# Mutating a minibinder against a RiboL-PSP-HEPN domain-containing protein

The target is a RiboL-PSP-HEPN domain-containing protein from Bacteroidota.

Target sequence: MNEKAKPTITEFFLEKVNNTYDKNGQHLIYNFFLIFSRFECALKESGYHNRSETKLQPDWDGFIISIRENFNPFTNQILEEAVNYLKNNPPKVQIFSDGNLEWKPRVGDINQPLINKLSLSIRDVRNNLFHGGKFNGNYKEDESRNYILLKSVIVVLQEWLSLNDTVKENFKNDI

Starting binder sequence: SLTFEDLNYSEKLLVALMLFFSEQNGGKIGMDQFFRQFSNLPDLDKEEFAEIYAVYEQKFAELEAEQQ

Predicted complex (target, then binder):
Amino acid sequence: MNEKAKPTITEFFLEKVNNTYDKNGQHLIYNFFLIFSRFECALKESGYHNRSETKLQPDWDGFIISIRENFNPFTNQILEEAVNYLKNNPPKVQIFSDGNLEWKPRVGDINQPLINKLSLSIRDVRNNLFHGGKFNGNYKEDESRNYILLKSVIVVLQEWLSLNDTVKENFKNDI
Amino acid sequence: SLTFEDLNYSEKLLVALMLFFSEQNGGKIGMDQFFRQFSNLPDLDKEEFAEIYAVYEQKFAELEAEQQ
Repeated sequence: MNEKAKPTITEFFLEKVNNTYDKNGQHLIYNFFLIFSRFECALKESGYHNRSETKLQPDWDGFIISIRENFNPFTNQILEEAVNYLKNNPPKVQIFSDGNLEWKPRVGDINQPLINKLSLSIRDVRNNLFHGGKFNGNYKEDESRNYILLKSVIVVLQEWLSLNDTVKENFKNDI
Repeated sequence: SLTFEDLNYSEKLLVALMLFFSEQNGGKIGMDQFFRQFSNLPDLDKEEFAEIYAVYEQKFAELEAEQQ
């Protein structure tokens, strides 16, 4: 069968409903959301959660504590480049100020370790992409930055999975 | 009943994620699995999520029929 001549279900769907200017970028965005959602599910299944009886949330800070002593951003060049990109080019956050929606740098704790800043940035990427929409334009207005940002996040998440065997096994399990 | 065109941006994105994940998985995925997978992504309760899931089901069936 010549699979190159016939689009996959995903390619057909994207062309019909999303005005697919950049299919590779859209696939990267979808892969990021799948990976991130799997990660949060794995955190909760691994006991990294808030123990809520109403709405269970992943405990990213508890997870970071579990890996911080073994996290070394200089382990290899791919990881080092990803970490440096996120450190130097963090996503902005949406705020409400004086009756207006604005995009501003995250105001963070100056004493916060790098690994904690990375986890917040990764969550900010998810929030901006899922809730930002076409009105805030990060997806459409800077595809090259979004591409590098998403690839960098995925590299960091893959490294973090390697540092916690319980979360890694739950990430690999079925949905 | 809702159609894909009735959905807002985030809801359309959620349906697109479900379809993309179904393709990677090699088949249709059930509502409880998707709710567990995406429970922290949308700010939807289970009833609201079921409405979006129904749109996914309709779209998935349409795409399967087109590929026969």

All structures and binding effects described here are predicted by computation, and none has been measured.

## Glu23Gln/Leu41Lys

This pair ranks far worse than the starting design. Binder Glu23, in helix 1, only grazes the target, whereas the loop residue Leu41 rests against target Phe33, Arg126 and Phe130. The variant has no reliable bound model. A positive charge among aromatic rings and beside an arginine is the likelier problem, though the two mutations cannot be separated.

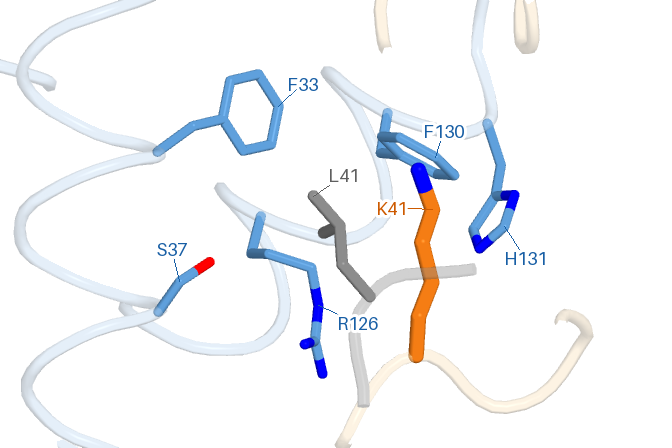
Leu41Lys overlaid on the earlier pose, with the old side chain gray, the new one orange and target residues, including Phe33, Arg126 and Phe130, blue. Here and below, any dashes link polar atoms that lie close in one sampled model; the description keeps to bonds found in a majority of the models.

## Arg36Ile

Arg36Ile is predicted to impair binding severely. The arginine, in binder helix 2, lies against target Cys41, and with isoleucine the binder cannot be placed with confidence. A stiff, branched side chain may fit poorly here, but that modest contact does not explain so large a drop.

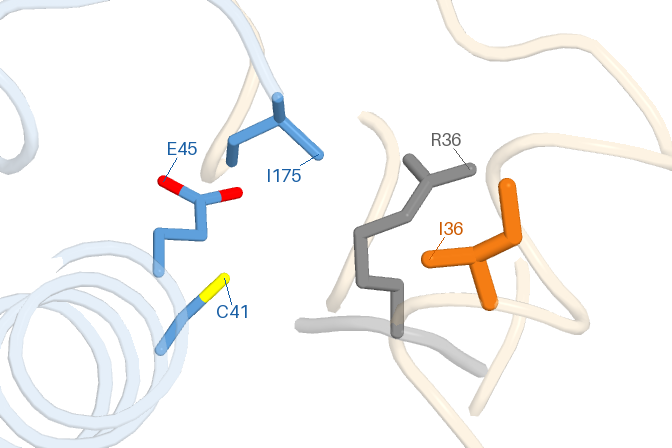
Arg36Ile overlaid on the earlier pose, with target Cys41, Glu45 and Ile175.

## Leu17Met

With Leu17Met, the design ranks worse. Leu17 extends from binder helix 1 onto target Tyr30 and Phe33, and the methionine version yields only an uncertain pose. Both side chains are hydrophobic, so the difference probably lies in shape, methionine being longer and more flexible.

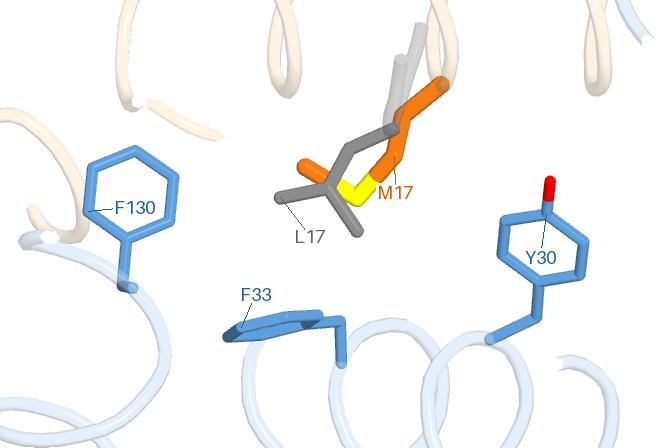
Leu17Met with target Tyr30, Phe33 and Phe130.

## Leu41Phe

Leu41Phe is also predicted to impair binding. An aromatic ring might seem a natural partner for target Phe33 and Phe130, which the leucine touches, yet no dependable pose emerges. The space between those rings and target Arg126 may be too tight for it.

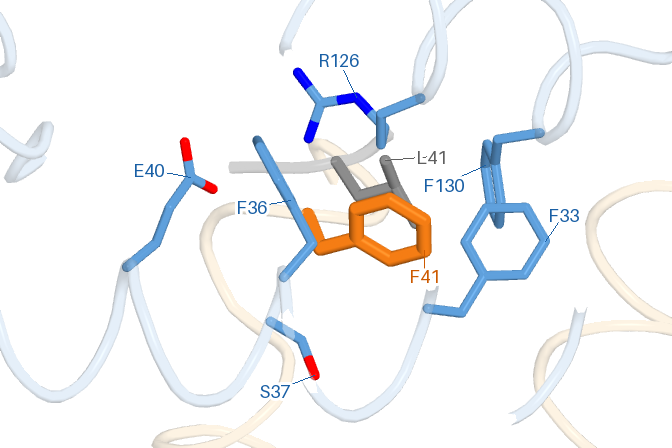
Leu41Phe among target residues including Phe33, Arg126 and Phe130.

## Ala16Gln

Ala16Gln is predicted to improve binding. The alanine in binder helix 1 touches only target Tyr30. Glutamine keeps that contact, adds a hydrogen bond to the tyrosine and reaches target Phe13. Its length and polar tip apparently outweigh a new, presumably repulsive approach between binder Arg36 and target Arg38. This becomes the best design so far, and Gln16 is carried forward.

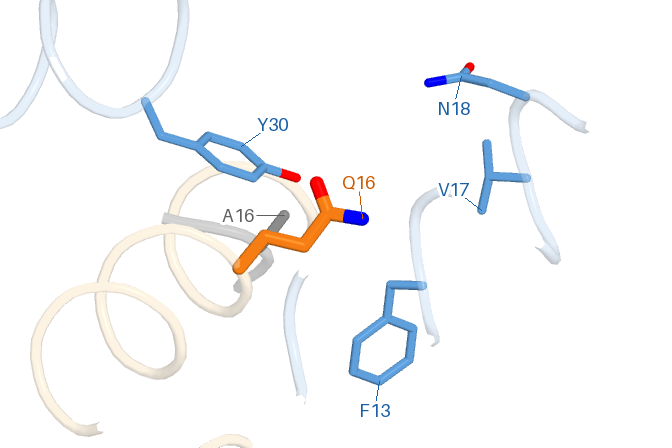
Ala16Gln with target Phe13, Val17, Asn18 and Tyr30.

## Asn25Ile

Added to the Gln16 design, Asn25Ile ranks far worse. Binder Asn25, in helix 1, has no consistent partner on the target, and the variant's placement is uncertain. The contacts offer no clear explanation, although in this pose a hydrophobic side chain may have nothing to bury itself against.

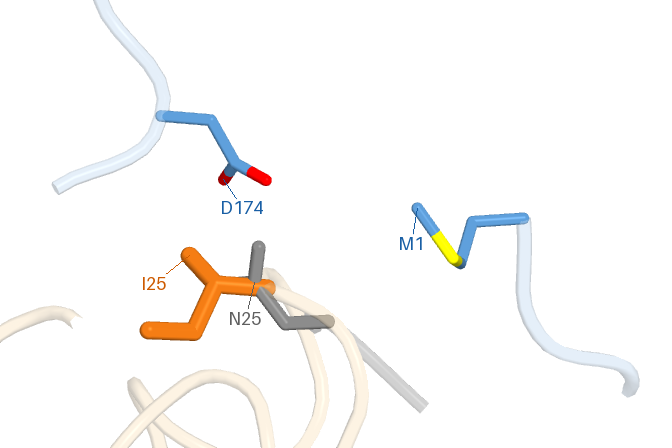
Asn25Ile overlaid on the earlier pose, with target Met1 and Asp174.

## Leu13Thr

The Leu13Thr variant ranks worse than the best design so far. Leucine at this helix 1 position spans target Tyr30, Phe33 and Phe130, while threonine holds the phenylalanines but loses the tyrosine. Binder Phe4 and Leu63 also let go of target Phe13 and Ile9, respectively, and a new backbone hydrogen bond from binder Ser39 to target Lys55 does not compensate. Threonine seems too short and polar for this aromatic patch.

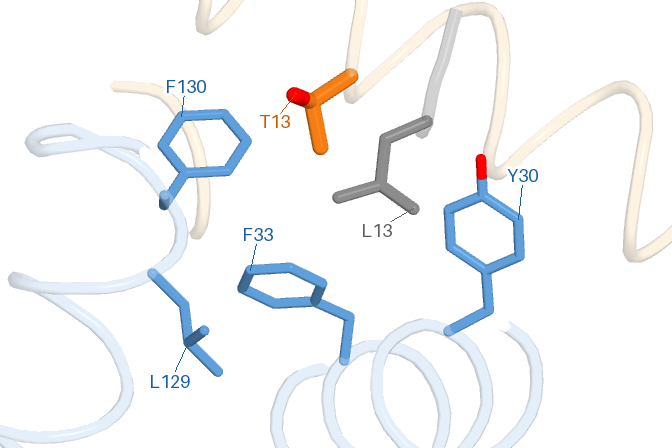
Leu13Thr with target Tyr30, Phe33, Leu129 and Phe130.

## Tyr9Ala

Trimming Tyr9 to alanine is predicted to impair binding. The tyrosine, early in binder helix 1, leans on target Asn136 and hydrogen bonds to it, whereas alanine hardly reaches it. The binder shifts, again losing the contacts of its Phe4 with target Phe13 and its Leu63 with target Ile9. Tyrosine's reach and polar tip may help hold this end of the helix in place.

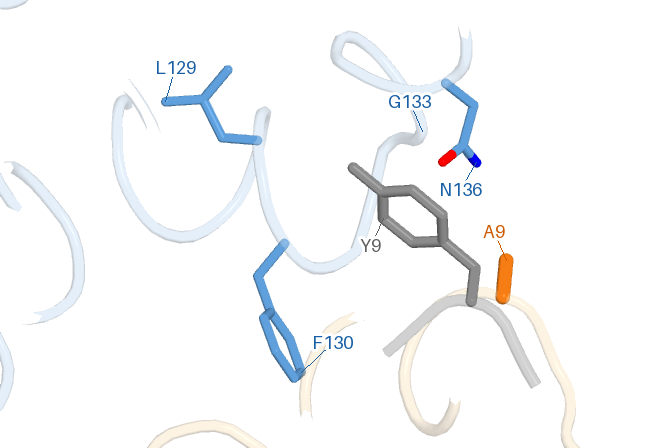
Tyr9Ala with target Leu129, Phe130, Gly133 and Asn136.

## Leu17Lys

Leu17Lys ranks far worse. It swaps the leucine lying on target Tyr30 and Phe33 for a charged residue, and no trustworthy complex results. Lysine shares methionine's flexibility and would probably also pay to shed the water around its charge, which fits the larger penalty.

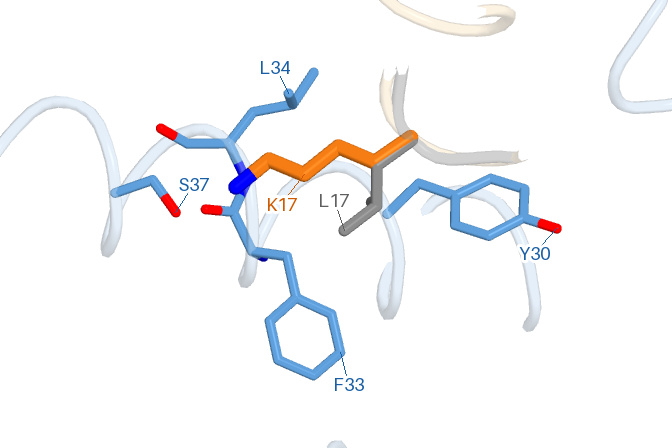
Leu17Lys overlaid on the earlier pose, with target Tyr30, Phe33, Leu34 and Ser37.

## Ser10Phe/Gln37Asn

Together, these mutations are predicted to impair binding greatly. Binder Ser10, in helix 1, sits against target Phe130 and hydrogen bonds to its backbone, while binder Gln37, in helix 2, lies along target Ser37 and Arg38. The variant lacks a convincing pose. Phenylalanine removes the hydroxyl and adds bulk, and asparagine shortens the reach from helix 2, so either could be responsible.

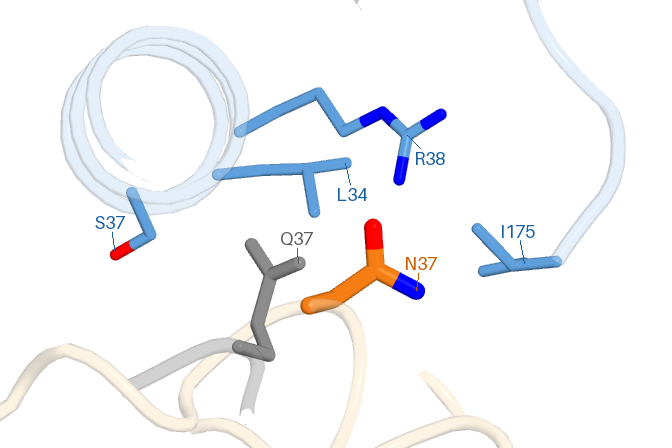
Gln37Asn with target Leu34, Ser37, Arg38 and Ile175.

## Phe4Val/Phe20Leu

This variant ranks far worse than the best design so far. Phe4, in the binder's opening loop, touches target Phe13, and Phe20 in helix 1 nestles among target His27, Tyr30, Asn31 and Leu34. With both rings replaced, the binding mode is unresolved. Smaller side chains probably leave gaps, especially at position 20, but neither mutation is tested alone.

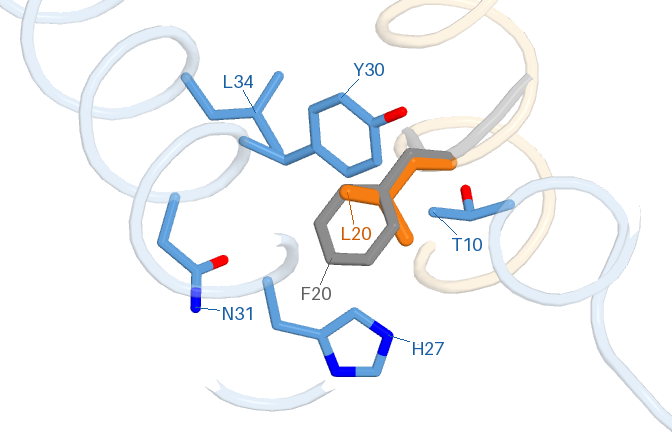
Phe20Leu overlaid on the earlier pose, with target His27, Tyr30, Asn31 and Leu34 among the residues drawn.

## Leu19Ala/Phe20Glu

The prediction is that Leu19Ala/Phe20Glu strongly impairs binding. In binder helix 1, Leu19 touches target Ile9 and Phe13, and alanine keeps only Phe13. Glu20 stays against target Tyr30 and hydrogen bonds to His27, but gives up the ring's contacts with Asn31 and Leu34. Binder Tyr9 also gains a hydrogen bond to the backbone of target Leu129. The new polar contacts seem a poor trade for the hydrophobic packing lost across both positions.

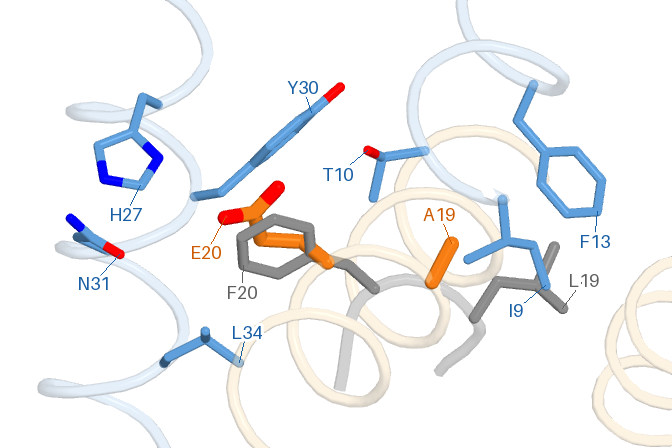
Leu19Ala/Phe20Glu with target residues including Ile9, Phe13, His27, Tyr30 and Leu34.

## Leu17Ile/Gln37Leu

This combination is predicted to improve binding greatly. Binder Ile17 retains target Tyr30 and Phe33 and adds Leu34, suggesting that a compact, branched hydrophobe suits the site. Binder Leu37 keeps glutamine's contacts with target Ser37 and Arg38 and extends to target Phe13 and Ile175.

The whole binder settles differently, bringing its Leu14 onto target Phe130 and its Phe21 onto target Ile9 and Phe12. Binder Arg36 is no longer close to target Arg38, while binder Phe4 leaves target Phe13 and the Gln16 hydrogen bond to target Tyr30 disappears. Broader hydrophobic packing is the likely benefit, though neither mutation can be credited alone. Both join Gln16 in the best design so far.

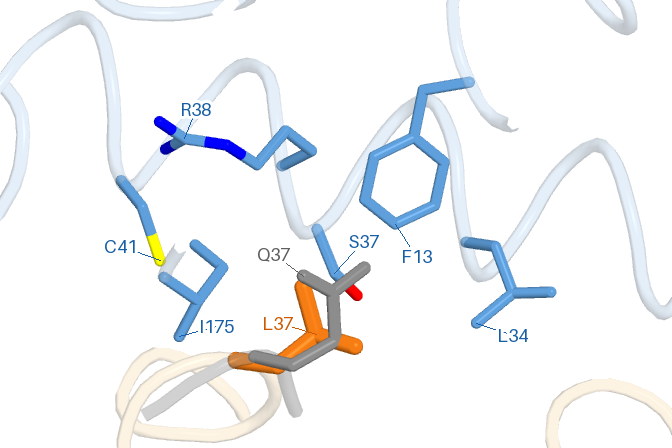
Gln37Leu, with the old binder overlaid on the new pose, near target Phe13, Ser37, Arg38 and Ile175.

## Asn25Ile with Ile17 and Leu37 present

This time Asn25Ile ranks better. In the shifted pose, binder Asn25 skims target Pro7, Thr8 and Ile9, and isoleucine makes a proper contact with Ile9. Binder Phe21 picks up target Ile175, and binder Glu23 forms a backbone hydrogen bond with target Lys6. Binder Tyr9 trades target Gly133 for His131, which binder Pro42 releases.

The reversal from the earlier result probably reflects the new pose, which puts a hydrophobic partner within reach of position 25. Ile25 is kept in the best design so far.

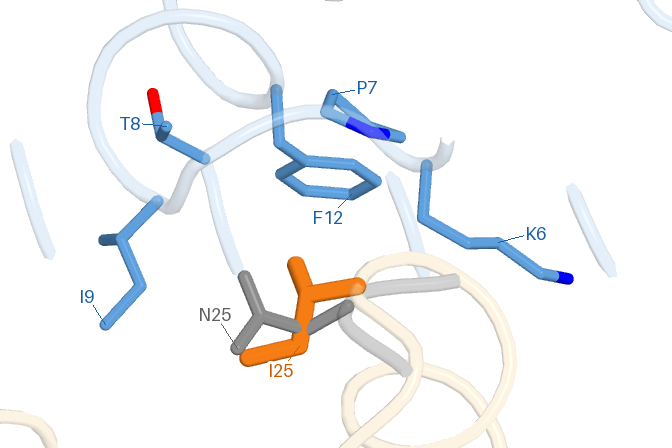
Asn25Ile with target Lys6, Pro7, Thr8, Ile9 and Phe12.

## Phe21Met

Phe21Met leaves predicted binding about the same. The ring in binder helix 1 contacts target Ile9, Phe12, Phe13, Leu34 and Ile175, and methionine keeps all but Ile175. Binder Phe20 and Ile25 gain contact with target Phe12, and binder Gln24 hydrogen bonds to target Lys16, while binder Tyr9 loses its hydrogen bond to target Asn136. Hydrophobic bulk seems to matter more than aromaticity here. Phe21 stays.

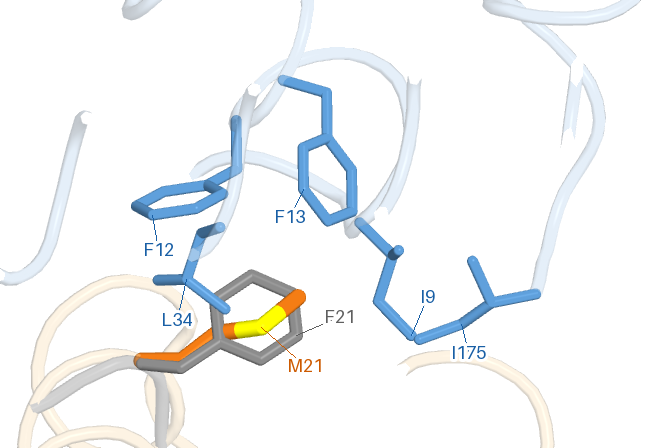
Phe21Met with target Ile9, Phe12, Phe13, Leu34 and Ile175.

## Arg36Ala

Arg36Ala ranks about level with the best design so far. Binder Arg36 now hydrogen bonds to the backbone of target Ile175, whereas alanine merely brushes target Cys41. The bond between binder Tyr9 and target Asn136 is lost too, so neither hydrogen bond appears essential. The earlier Arg36Ile penalty may therefore reflect isoleucine's shape or the older pose more than a need for arginine. Arg36 is retained.

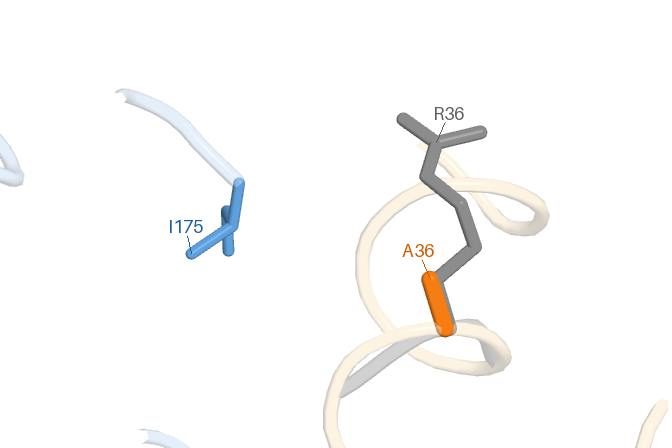
Arg36Ala with target Ile175.

## Ile29Phe/Leu37Arg

With Ile29Phe/Leu37Arg, the design ranks far worse. Ile29, in a binder loop, has only glancing contact with target Ile9 and Ile175, while binder Leu37 fits among target Phe13, Ser37, Arg38 and Ile175. The variant cannot be modelled in a credible pose. Arginine would bring a positive charge into a partly hydrophobic site beside target Arg38, a plausible cause, although the larger ring at position 29 could contribute.

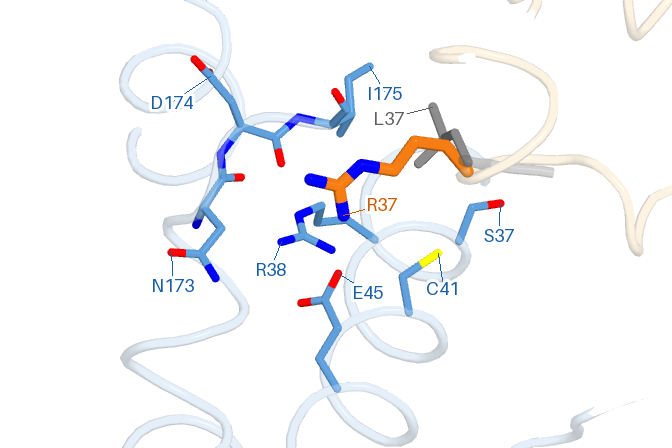
Leu37Arg overlaid on the earlier pose, with target residues including Ser37, Arg38 and Ile175.

## What this target wants from a binder

The best design overall carries Ala16Gln/Leu17Ile/Asn25Ile/Gln37Leu. It ranks far better than the start, and its interface is predicted with confidence.

Final binder sequence: SLTFEDLNYSEKLLVQIMLFFSEQIGGKIGMDQFFRLFSNLPDLDKEEFAEIYAVYEQKFAELEAEQQ

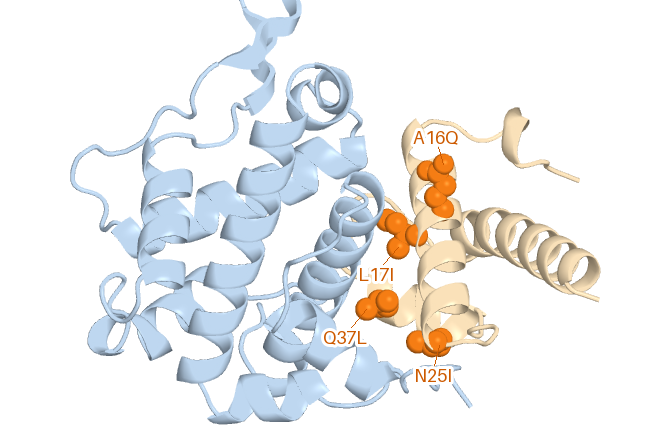
The final complex, with the target pale blue, the binder pale orange and the side chains that differ from the start as orange spheres.

The predictions favor a hydrophobic face on binder helix 1, with Leu13, Leu14 and Ile17 covering the patch around target Tyr30, Phe33 and Phe130, and Leu41 joining from the loop. Binder Phe20 fills the site by target His27 and Leu34, though it is only ever changed alongside another residue. Position 21 takes a large hydrophobe, either phenylalanine or methionine. Leucine at binder position 37 is favored together with Ile17, and isoleucine at 25 only in the pose that brings it to target Ile9.

Around this core, the predictions prefer tyrosine to alanine at binder position 9 and, at least in the earlier pose, glutamine to alanine at 16. Binder Ser10 hydrogen bonds to the backbone of target Phe130, and binder Ser39 and Asn40 to target Lys44. Position 36 accepts arginine or alanine in the final pose, while isoleucine ranks far worse in the starting one.

The main thing to avoid is charge in the hydrophobic contacts: every variant placing it at binder position 17, 20, 37 or 41 ranks far worse, although only Leu17Lys isolates the effect. The predictions also disfavor a short polar residue at 13, and hydrophobes of unsuitable shape, such as methionine at 17 or phenylalanine at 41.